Interviewer: The target is an ATP-binding cassette domain-containing protein from Streptomyces, possibly a single domain of it, and the binder is an antibody Fv.

Target sequence: FQAFNLLPTLTALENITLPMDIAGRKPDAEWLNRVVETVGLAGRLKHRPTELSGGQQQRVAVARALAARPEIIFGDEPTGNLDSR

Starting binder: VH: DVQLQESGPSLVKPSQTLSLTCSVTGDSSNVLLWSWIRKFPGNRLEYMGYVVDEIWEFYNPSLKSRISITRDTSKNQYYLDLNSVTTEDTATYYCANWLLEYWGQGTLVTVSA VL: DIVLTQSPATLSVTPGNSVSLSCRASQSVGDEFHWYQQKSHESPRLLIKYANELNSGIPSRFSGSGSGTDFTLSINSVETEDFGMYFCQQDQGQPYTFGGGTKLEIK

This is the structural model for those sequences.
């Protein structure tokens, strides 16, 4: 039901920011840091999916969903303002 | 300095819906995702699931389609609904952050007629 | 599901002695493996994350080792506050699972 769908040629960070990159939006750096810390990916952002465990790949996928937020994809206001909202 | 508190009924009848609330207080700025876990009599722990709004979810297959996790960001609250409960759903229910570092105190829910 | 098997189920120890608790996974979990302590009437407490990283605020007498399928929690010089239940947990694969627990009790 849930698939990771990580692009194997991209790093973890590039996978996380990909939906925003496609939309032409810049991620807020503080929001992105909070997302990365929420899923425990410090130190793994430069790895590609083949260098990550299944659990780490799941962390990347969850981080991508958090970073993108439904508001960005569906026209809702993004959560990328200062701090948490 | 994050605090979690589960609340809801301590007794639920079979076939009803068990509804619990996790209230999050303190400095939660670096904790954006929450999970539900339960502990059965006999010390068995079961991870129940988590949700990222409408985009991403995981629910333990053991719960089939009975589980729903939602949130209200304006209240900093997370909700668990478990439908069609039986006596086998009697457990202590915990909310925790996604990394399972911070846990609530737990609330015992007994399912009995 | 990935099954985590803890042994022994109960471990009796005199305070001051050292112990090791075992957890075996039914398939490799890499280092996506964690240890928790739970005392009576308390919530689980994260002790060791990623097999061998001591969580903040946890005494250094606790340590973890292992990778893949075989993991060990060691407690040097057990103190009276260490008695209780210990659980292993994996988050390599969904659903996340816990071991059945080891009860550490006074001898």
């Amino acid at each position: 039901f849930q698939a990771f769908n990580l692009l194997p040629t991209l790093t973890a960070l590039e996978n996380i920011t990909l939906p925003m990159d496609i939309a032409g939006r810049k991620p807020d750096a503080e929001w992105l840091n909070r997302v990365v810390e929420t899923v425990g990916l410090a130190g793994r952002l430069k790895h590609r999916p083949t260098e990550l465990s299944g659990g780490q790949q799941q962390r990347v996928a969850v981080a991508r969903a958090l970073a993108a937020r439904p508001e960005i994809i569906f026209g809702d206001e993004p959560t990328g303002n200062l701090d948490s909202r | 300095d994050v605090q979690l508190q589960e609340s809801g009924p301590s007794l639920v009848k079979p076939s009803q819906t068990l509804s619990l609330t996790c209230s999050v207080t303190g400095d939660s700025s670096n904790v954006l995702l929450w999970s539900w876990i339960r502990k059965f009599p006999g010390n068995r722990l079961e991870y129940m699931g988590y949700v990222v709004d409408e985009i991403w979810e995981f629910y333990n297959p053991s719960l089939k389609s009975r589980i729903s996790i939602t949130r209200d960001t304006s209240k900093n609250q997370y909700y668990l609904d478990l439908n069609s409960v039986t006596t086998e759903d009697t457990a202590t229910y915990y909310c925790a952050n996604w990394l399972l570092e911070y846990w609530g105190q737990g609330t015992l829910v007994t399912v009995s007629a | 599901d990935i099954v985590l098997t803890q042994s022994p189920a109960t471990l009796s120890v005199t305070p001051g002695n050292s112990v090791s608790l075992s957890c075996r996974a039914s398939q490799s979990v890499g280092d996506e493996f964690h240890w928790y302590q739970q005392k009576s009437h308390e919530s689980p407490r994260l002790l060791i994350k990623y097999a061998n990283e001591l969580n903040s605020g946890i005494p250094s007498r606790f340590s973890g080792s292992g990778s893949g399928t075989d993991f060990t929690l060691s407690i040097n010089s057990v103190e009276t506050e260490d008695f209780g239940m210990y659980f292993c947990q994996q988050d390599q694969g969904q659903p996340y699972t816990f071991g059945g627990g080891t009860k550490l009790e006074i001898k």

Where does the antibody sit?

Designer: On a mostly helical surface, with a hydrophobic patch around Val39, Val62 and Leu66 beside a polar stretch containing Ser53, Gln58 and Arg59. Target residues have no prefix, while H: and L: mark the binder's heavy and light chains, each numbered sequentially. All structures and outcomes here are computed predictions, not measurements.

Interviewer: The first step is H:Tyr50 to His with H:Trp98 to Gln. What happens?

Designer: The tyrosine hydrogen-bonds to Gln58 and rests against Val62, while the tryptophan covers Val39, Arg59 and Val62. With both replaced, predicted binding is far weaker, and no reliable pose emerges. Smaller, polar side chains probably cover the valines poorly, though either replacement could be responsible.

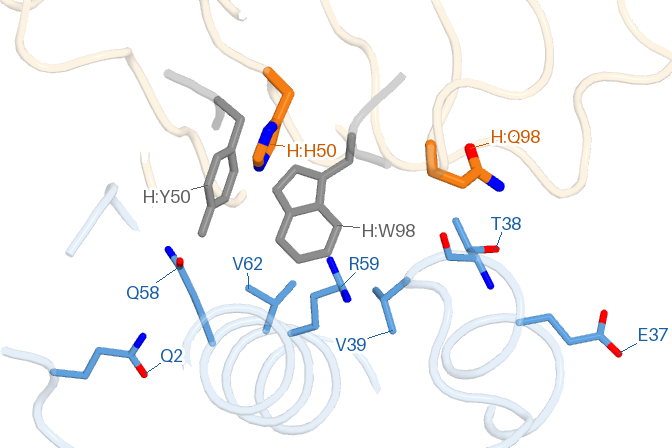
H:Tyr50 to His and H:Trp98 to Gln, with old side chains gray, new ones orange, and target residues including Val39, Gln58 and Val62 blue. Only one of the repeated predictions is pictured each time, with dashes for its possible hydrogen bonds; the text counts only contacts that most of the models share.

Interviewer: From the start again, what about H:Phe58 to Met with L:Asp91 to Leu?

Designer: The phenylalanine only grazes Gln2, and the aspartate forms a salt bridge with Arg59. The pair scores far below the start and cannot be placed with confidence. A hydrocarbon side chain may be a poor neighbour for the charged arginine, but losing the ring may also matter.

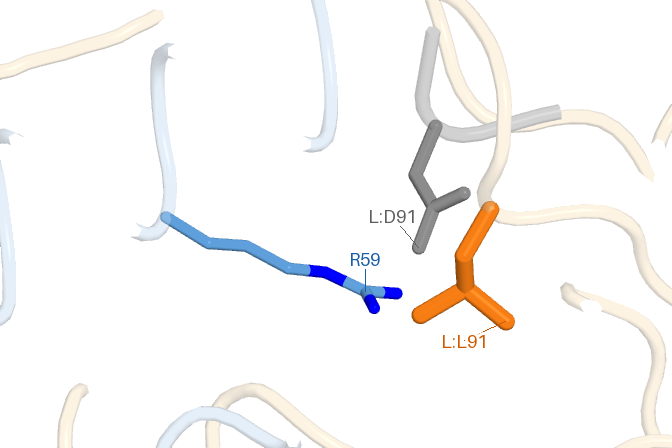
L:Asp91 to Leu beside Arg59.

Interviewer: And H:Leu33 to Trp with H:Tyr50 to His?

Designer: The leucine lies against Thr38 and Leu66, the tyrosine against Gln58 and Val62. This is a far poorer predicted binder, with no dependable pose, so the start remains the running best. Tryptophan may be too bulky here, and the histidine, shared with the first step, is also suspect.

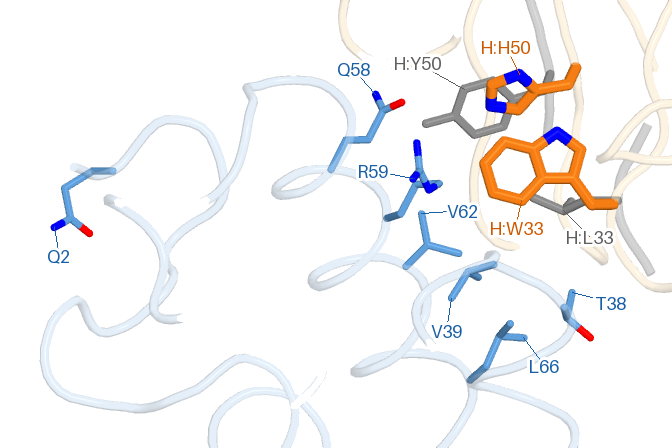
H:Leu33 to Trp and H:Tyr50 to His near Thr38, Gln58, Val62 and Leu66.

Interviewer: What do H:Ser29 to Lys and H:Trp98 to Phe do?

Designer: The serine's backbone hydrogen-bonds to Arg34, and the tryptophan meets Val39, Arg59 and Val62. Predicted affinity increases, and both replacements carry forward. Lysine keeps the backbone bond, while phenylalanine still touches Val39 and Arg59. The smaller ring may fit more easily while staying hydrophobic, unlike glutamine, but its effect cannot be separated from the lysine's.

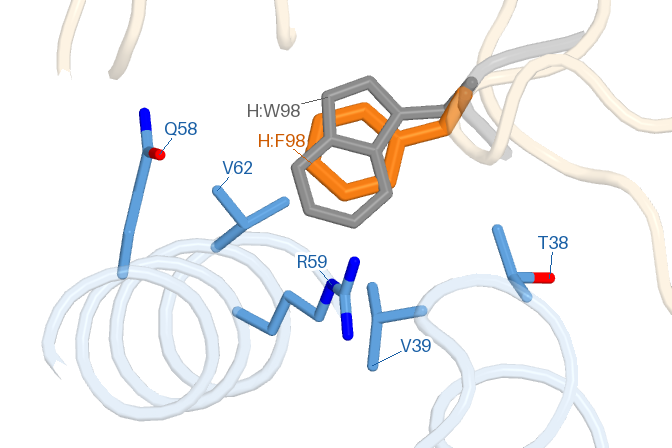
H:Trp98 to Phe with Val39, Arg59 and Val62.

Interviewer: How about H:Leu33 to Tyr with H:Leu99 to Ile?

Designer: H:Leu33 touches Thr38 and Leu66, and H:Leu99 sits on Val39 and Gly40. Predicted binding is far weaker than for the running best, and the pose is uncertain. A ring may again crowd position H:33, or isoleucine's branch near the backbone may fit poorly at H:99.

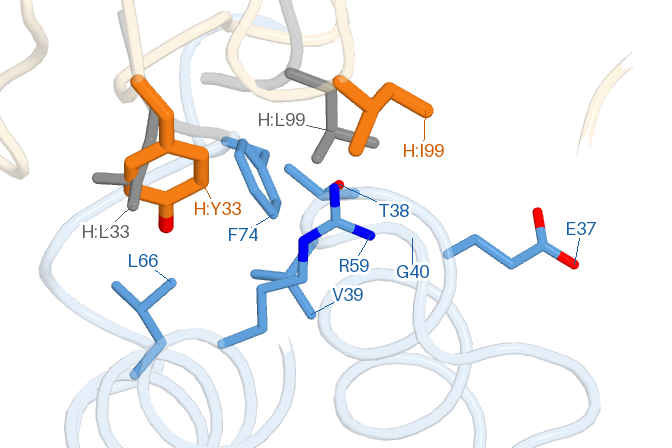
H:Leu33 to Tyr and H:Leu99 to Ile near Thr38, Val39, Gly40 and Leu66.

Interviewer: In the light chain's third binding loop, what comes of L:Gln94 to Thr and L:Tyr96 to Thr?

Designer: Both old residues meet Gln58, the glutamine by packing and the tyrosine through a hydrogen bond. The result is a better predicted binder and becomes the running best. L:Thr94 only brushes Phe4, Gly54, Gly55 and Gln58, and L:Thr96 has no lasting contact. H:Tyr50 now leans on Gln58, although H:Leu33 loses its packing. Shorter side chains may give Gln58 room to settle against the heavy chain.

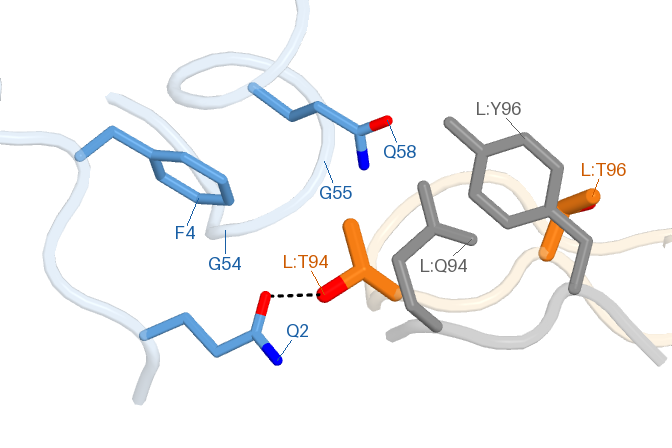
L:Gln94 to Thr and L:Tyr96 to Thr near Phe4, Gly55 and Gln58.

Interviewer: In the same loop, what about L:Asp91 to Thr with L:Gln92 to Tyr?

Designer: The aspartate pairs with Arg59, while the glutamine hydrogen-bonds to Ser53 and, backbone to backbone, to Gly54 and Gly55. This design scores above the running best, so both replacements stay. L:Thr91 bonds to Arg59 through its backbone, and L:Tyr92 rests on Ser53 with backbone bonds to Ser53 and Gly55. That salt bridge thus appears dispensable. A small polar residue may suit H-bonding surroundings better than leucine does, or the tyrosine ring may supply the gain.

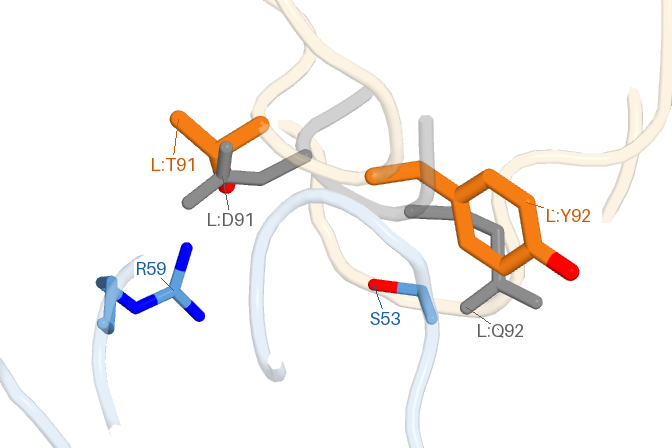
L:Asp91 to Thr and L:Gln92 to Tyr with Ser53 and Arg59.

Interviewer: What follows from H:Leu32 to Ile with L:Tyr92 to Arg?

Designer: The leucine lies along a helix at Trp31, Arg34, Val35 and Thr38, and the tyrosine holds Ser53 and Gly55. Predicted affinity decreases. Isoleucine gives up Arg34 and Val35 while reaching Ile73, and arginine loses the backbone bond to Ser53. The salt bridges from L:Asp31 to Arg44 and from L:Glu32 to Arg59 also disappear. The added positive charge may disturb those pairs, though altered helix packing could contribute.

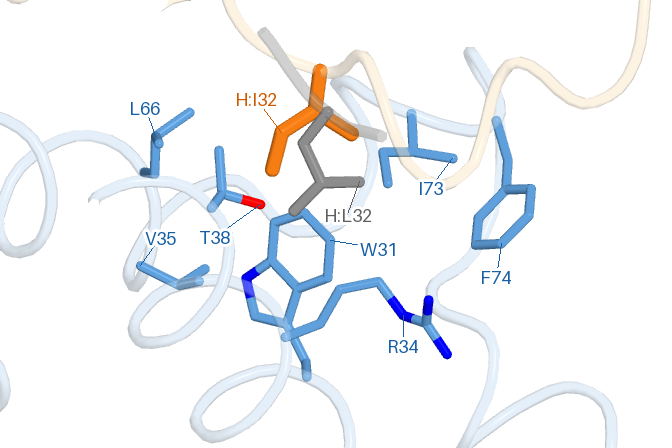
H:Leu32 to Ile among Trp31, Arg34, Val35, Thr38 and Ile73.

Interviewer: And H:Ile55 to Gly with L:Tyr92 to Val?

Designer: The isoleucine rests on Arg69, the tyrosine on Ser53. This version is expected to be a weaker binder. Glycine makes no stable contact, valine keeps the tyrosine's partners, and H:Tyr50 loses its hydrogen bond to Gln58. Both replacements remove bulk, which may loosen the fit.

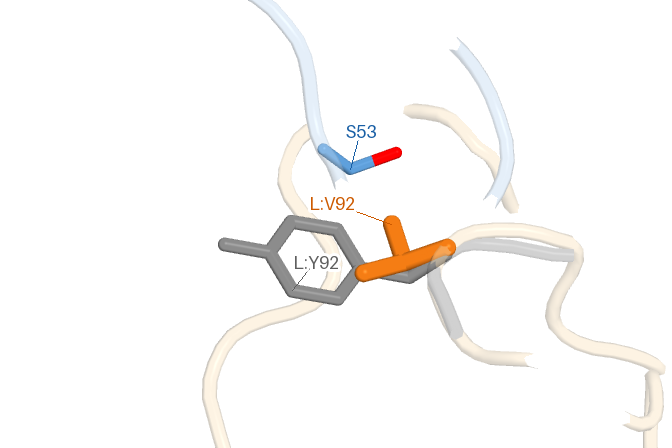
L:Tyr92 to Val beside Ser53.

Interviewer: Suppose H:Ile55 to Gly comes with L:Gly93 to Ser instead?

Designer: The isoleucine again starts on Arg69, and L:Gly93 just skims Gly55. Predicted binding is about the same, and the running best stands. Serine also skims Gly55, the Arg69 contact goes, and H:Trp56 picks up Ala65. This suggests that the isoleucine matters little and that the previous decline owes more to losing L:Tyr92.

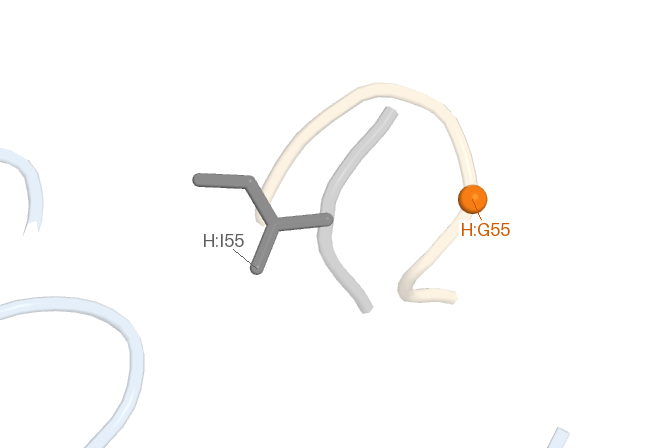
H:Ile55 to Gly, with the old binder laid onto the new pose and no target residue near enough to draw.

Interviewer: How does H:Trp56 to Glu with L:Thr94 to Leu fare?

Designer: The tryptophan touches Phe4 and Ala61, and the threonine now lies against Gln58. Predicted affinity is essentially unchanged, so neither replacement is kept. Glutamate meets Ala61 and Ala65, while leucine spreads over Phe4, Gly54, Gly55 and Gln58. The leucine may make up for the missing ring at Phe4, or both positions may simply be tolerant.

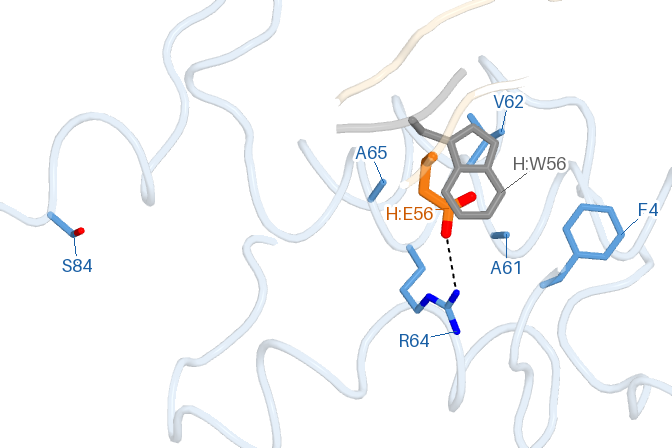
H:Trp56 to Glu near Phe4, Ala61, Arg64 and Ala65.

Interviewer: What about H:Asp53 to Gln with L:Gly93 to Tyr?

Designer: The aspartate sits against Ile72, and the glycine lightly touches Gly55. The design scores far below the running best. Glutamine merely grazes Arg69, tyrosine finds no steady partner, and L:Thr91 loses its backbone bond to Arg59. A large ring may distort a loop that accepts serine, though leaving Ile72 could also be costly.

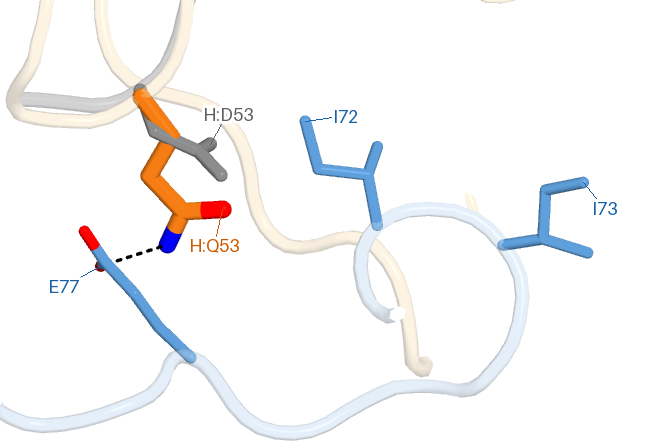
H:Asp53 to Gln with Ile72, Ile73 and Glu77.

Interviewer: And H:Phe58 to Asn with H:Leu99 to Val?

Designer: In the running best, the phenylalanine presses on Gln58 and the leucine spans Thr38, Val39 and Gly40. Predicted binding is much weaker. Asparagine hardly reaches Gln58, and valine retains only Val39. Lost hydrophobic coverage at either position is a plausible cause.

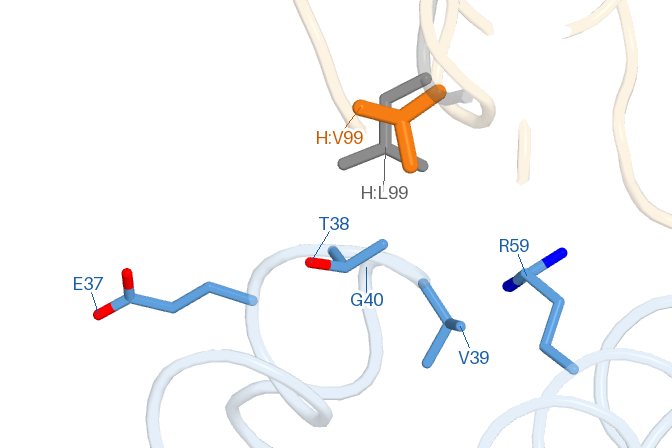
H:Leu99 to Val near Thr38, Val39 and Gly40.

Interviewer: What happens with H:Leu99 to Ser and L:Tyr50 to Gln?

Designer: The leucine covers Thr38 through Gly40, while the tyrosine only brushes Gly40. This is a poorer predicted binder. The pose shifts, leaving serine faintly touching Thr38 and glutamine faintly touching Arg44, and L:Glu32 gains a salt bridge to Arg44. That rearrangement may partly cushion the loss of the leucine.

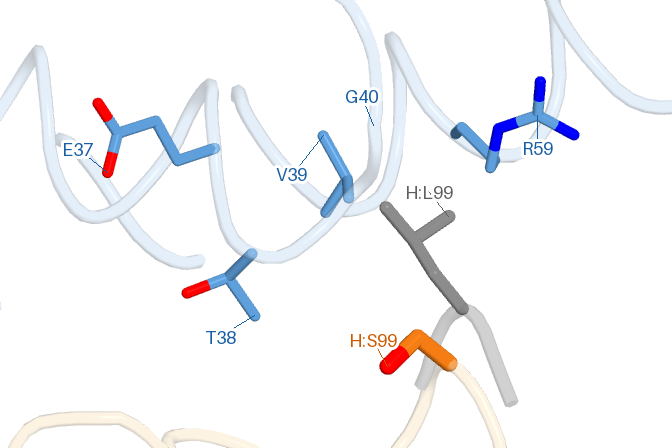
H:Leu99 to Ser near Thr38, Val39 and Gly40.

Interviewer: And H:Leu99 to Phe with L:Gly93 to Asp?

Designer: The leucine has the same Thr38 to Gly40 footing, and the glycine grazes Gly55. Predicted affinity decreases sharply. Phenylalanine meets Gly40 and Arg59 but leaves Thr38 and Val39, and neighbouring H:Phe98 loses Val62. Aspartate scarcely touches Gly54 and Gly55. The ring may disrupt the hydrophobic packing, or the light-chain loop may tolerate aspartate poorly.

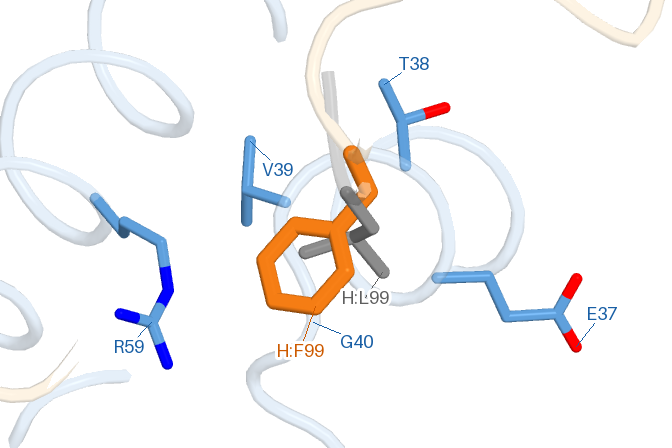
H:Leu99 to Phe near Thr38, Val39, Gly40 and Arg59.

Interviewer: Which design is best overall?

Designer: The one from the seventh step, which is expected to be a far stronger binder than the start. It carries H:Ser29 to Lys, H:Trp98 to Phe, L:Asp91 to Thr, L:Gln92 to Tyr, L:Gln94 to Thr and L:Tyr96 to Thr, and its interface is modelled with confidence.

Final binder: VH: DVQLQESGPSLVKPSQTLSLTCSVTGDSKNVLLWSWIRKFPGNRLEYMGYVVDEIWEFYNPSLKSRISITRDTSKNQYYLDLNSVTTEDTATYYCANFLLEYWGQGTLVTVSA VL: DIVLTQSPATLSVTPGNSVSLSCRASQSVGDEFHWYQQKSHESPRLLIKYANELNSGIPSRFSGSGSGTDFTLSINSVETEDFGMYFCQQTYGTPTTFGGGTKLEIK

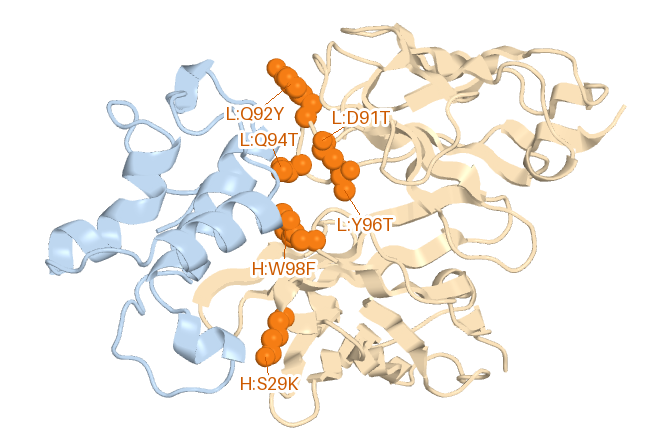
The whole final complex, with the target pale blue, the binder pale orange and side chains that differ from the start as orange spheres.

Interviewer: What does this target want from a binder?

Designer: Because replacements come in pairs, preferences at single positions are inferences. The predictions favor leucines at H:32, H:33 and H:99 against the surface around Thr38, Val39 and Leu66. They also favor aromatic rings around Gln58 and Val62, with tyrosine at H:50 and phenylalanine at H:58 and H:98.

On the polar side, the favored design keeps acidic L:Asp31 and L:Glu32 facing Arg44 and Arg59. It has a small polar residue at L:91, tyrosine at L:92 over Ser53, and backbone bonds from that loop to Ser53, Gly55 and Arg59. Threonines suit L:94 and L:96, although L:94, like H:55 and H:56, appears to allow some variety.

The predictions argue against large rings at H:33, histidine at H:50, glutamine at H:53 or H:98, and replacing H:Phe58 or H:Leu99. In the light chain, they disfavor leucine at L:91, arginine or valine at L:92, and a bulky or acidic residue at L:93.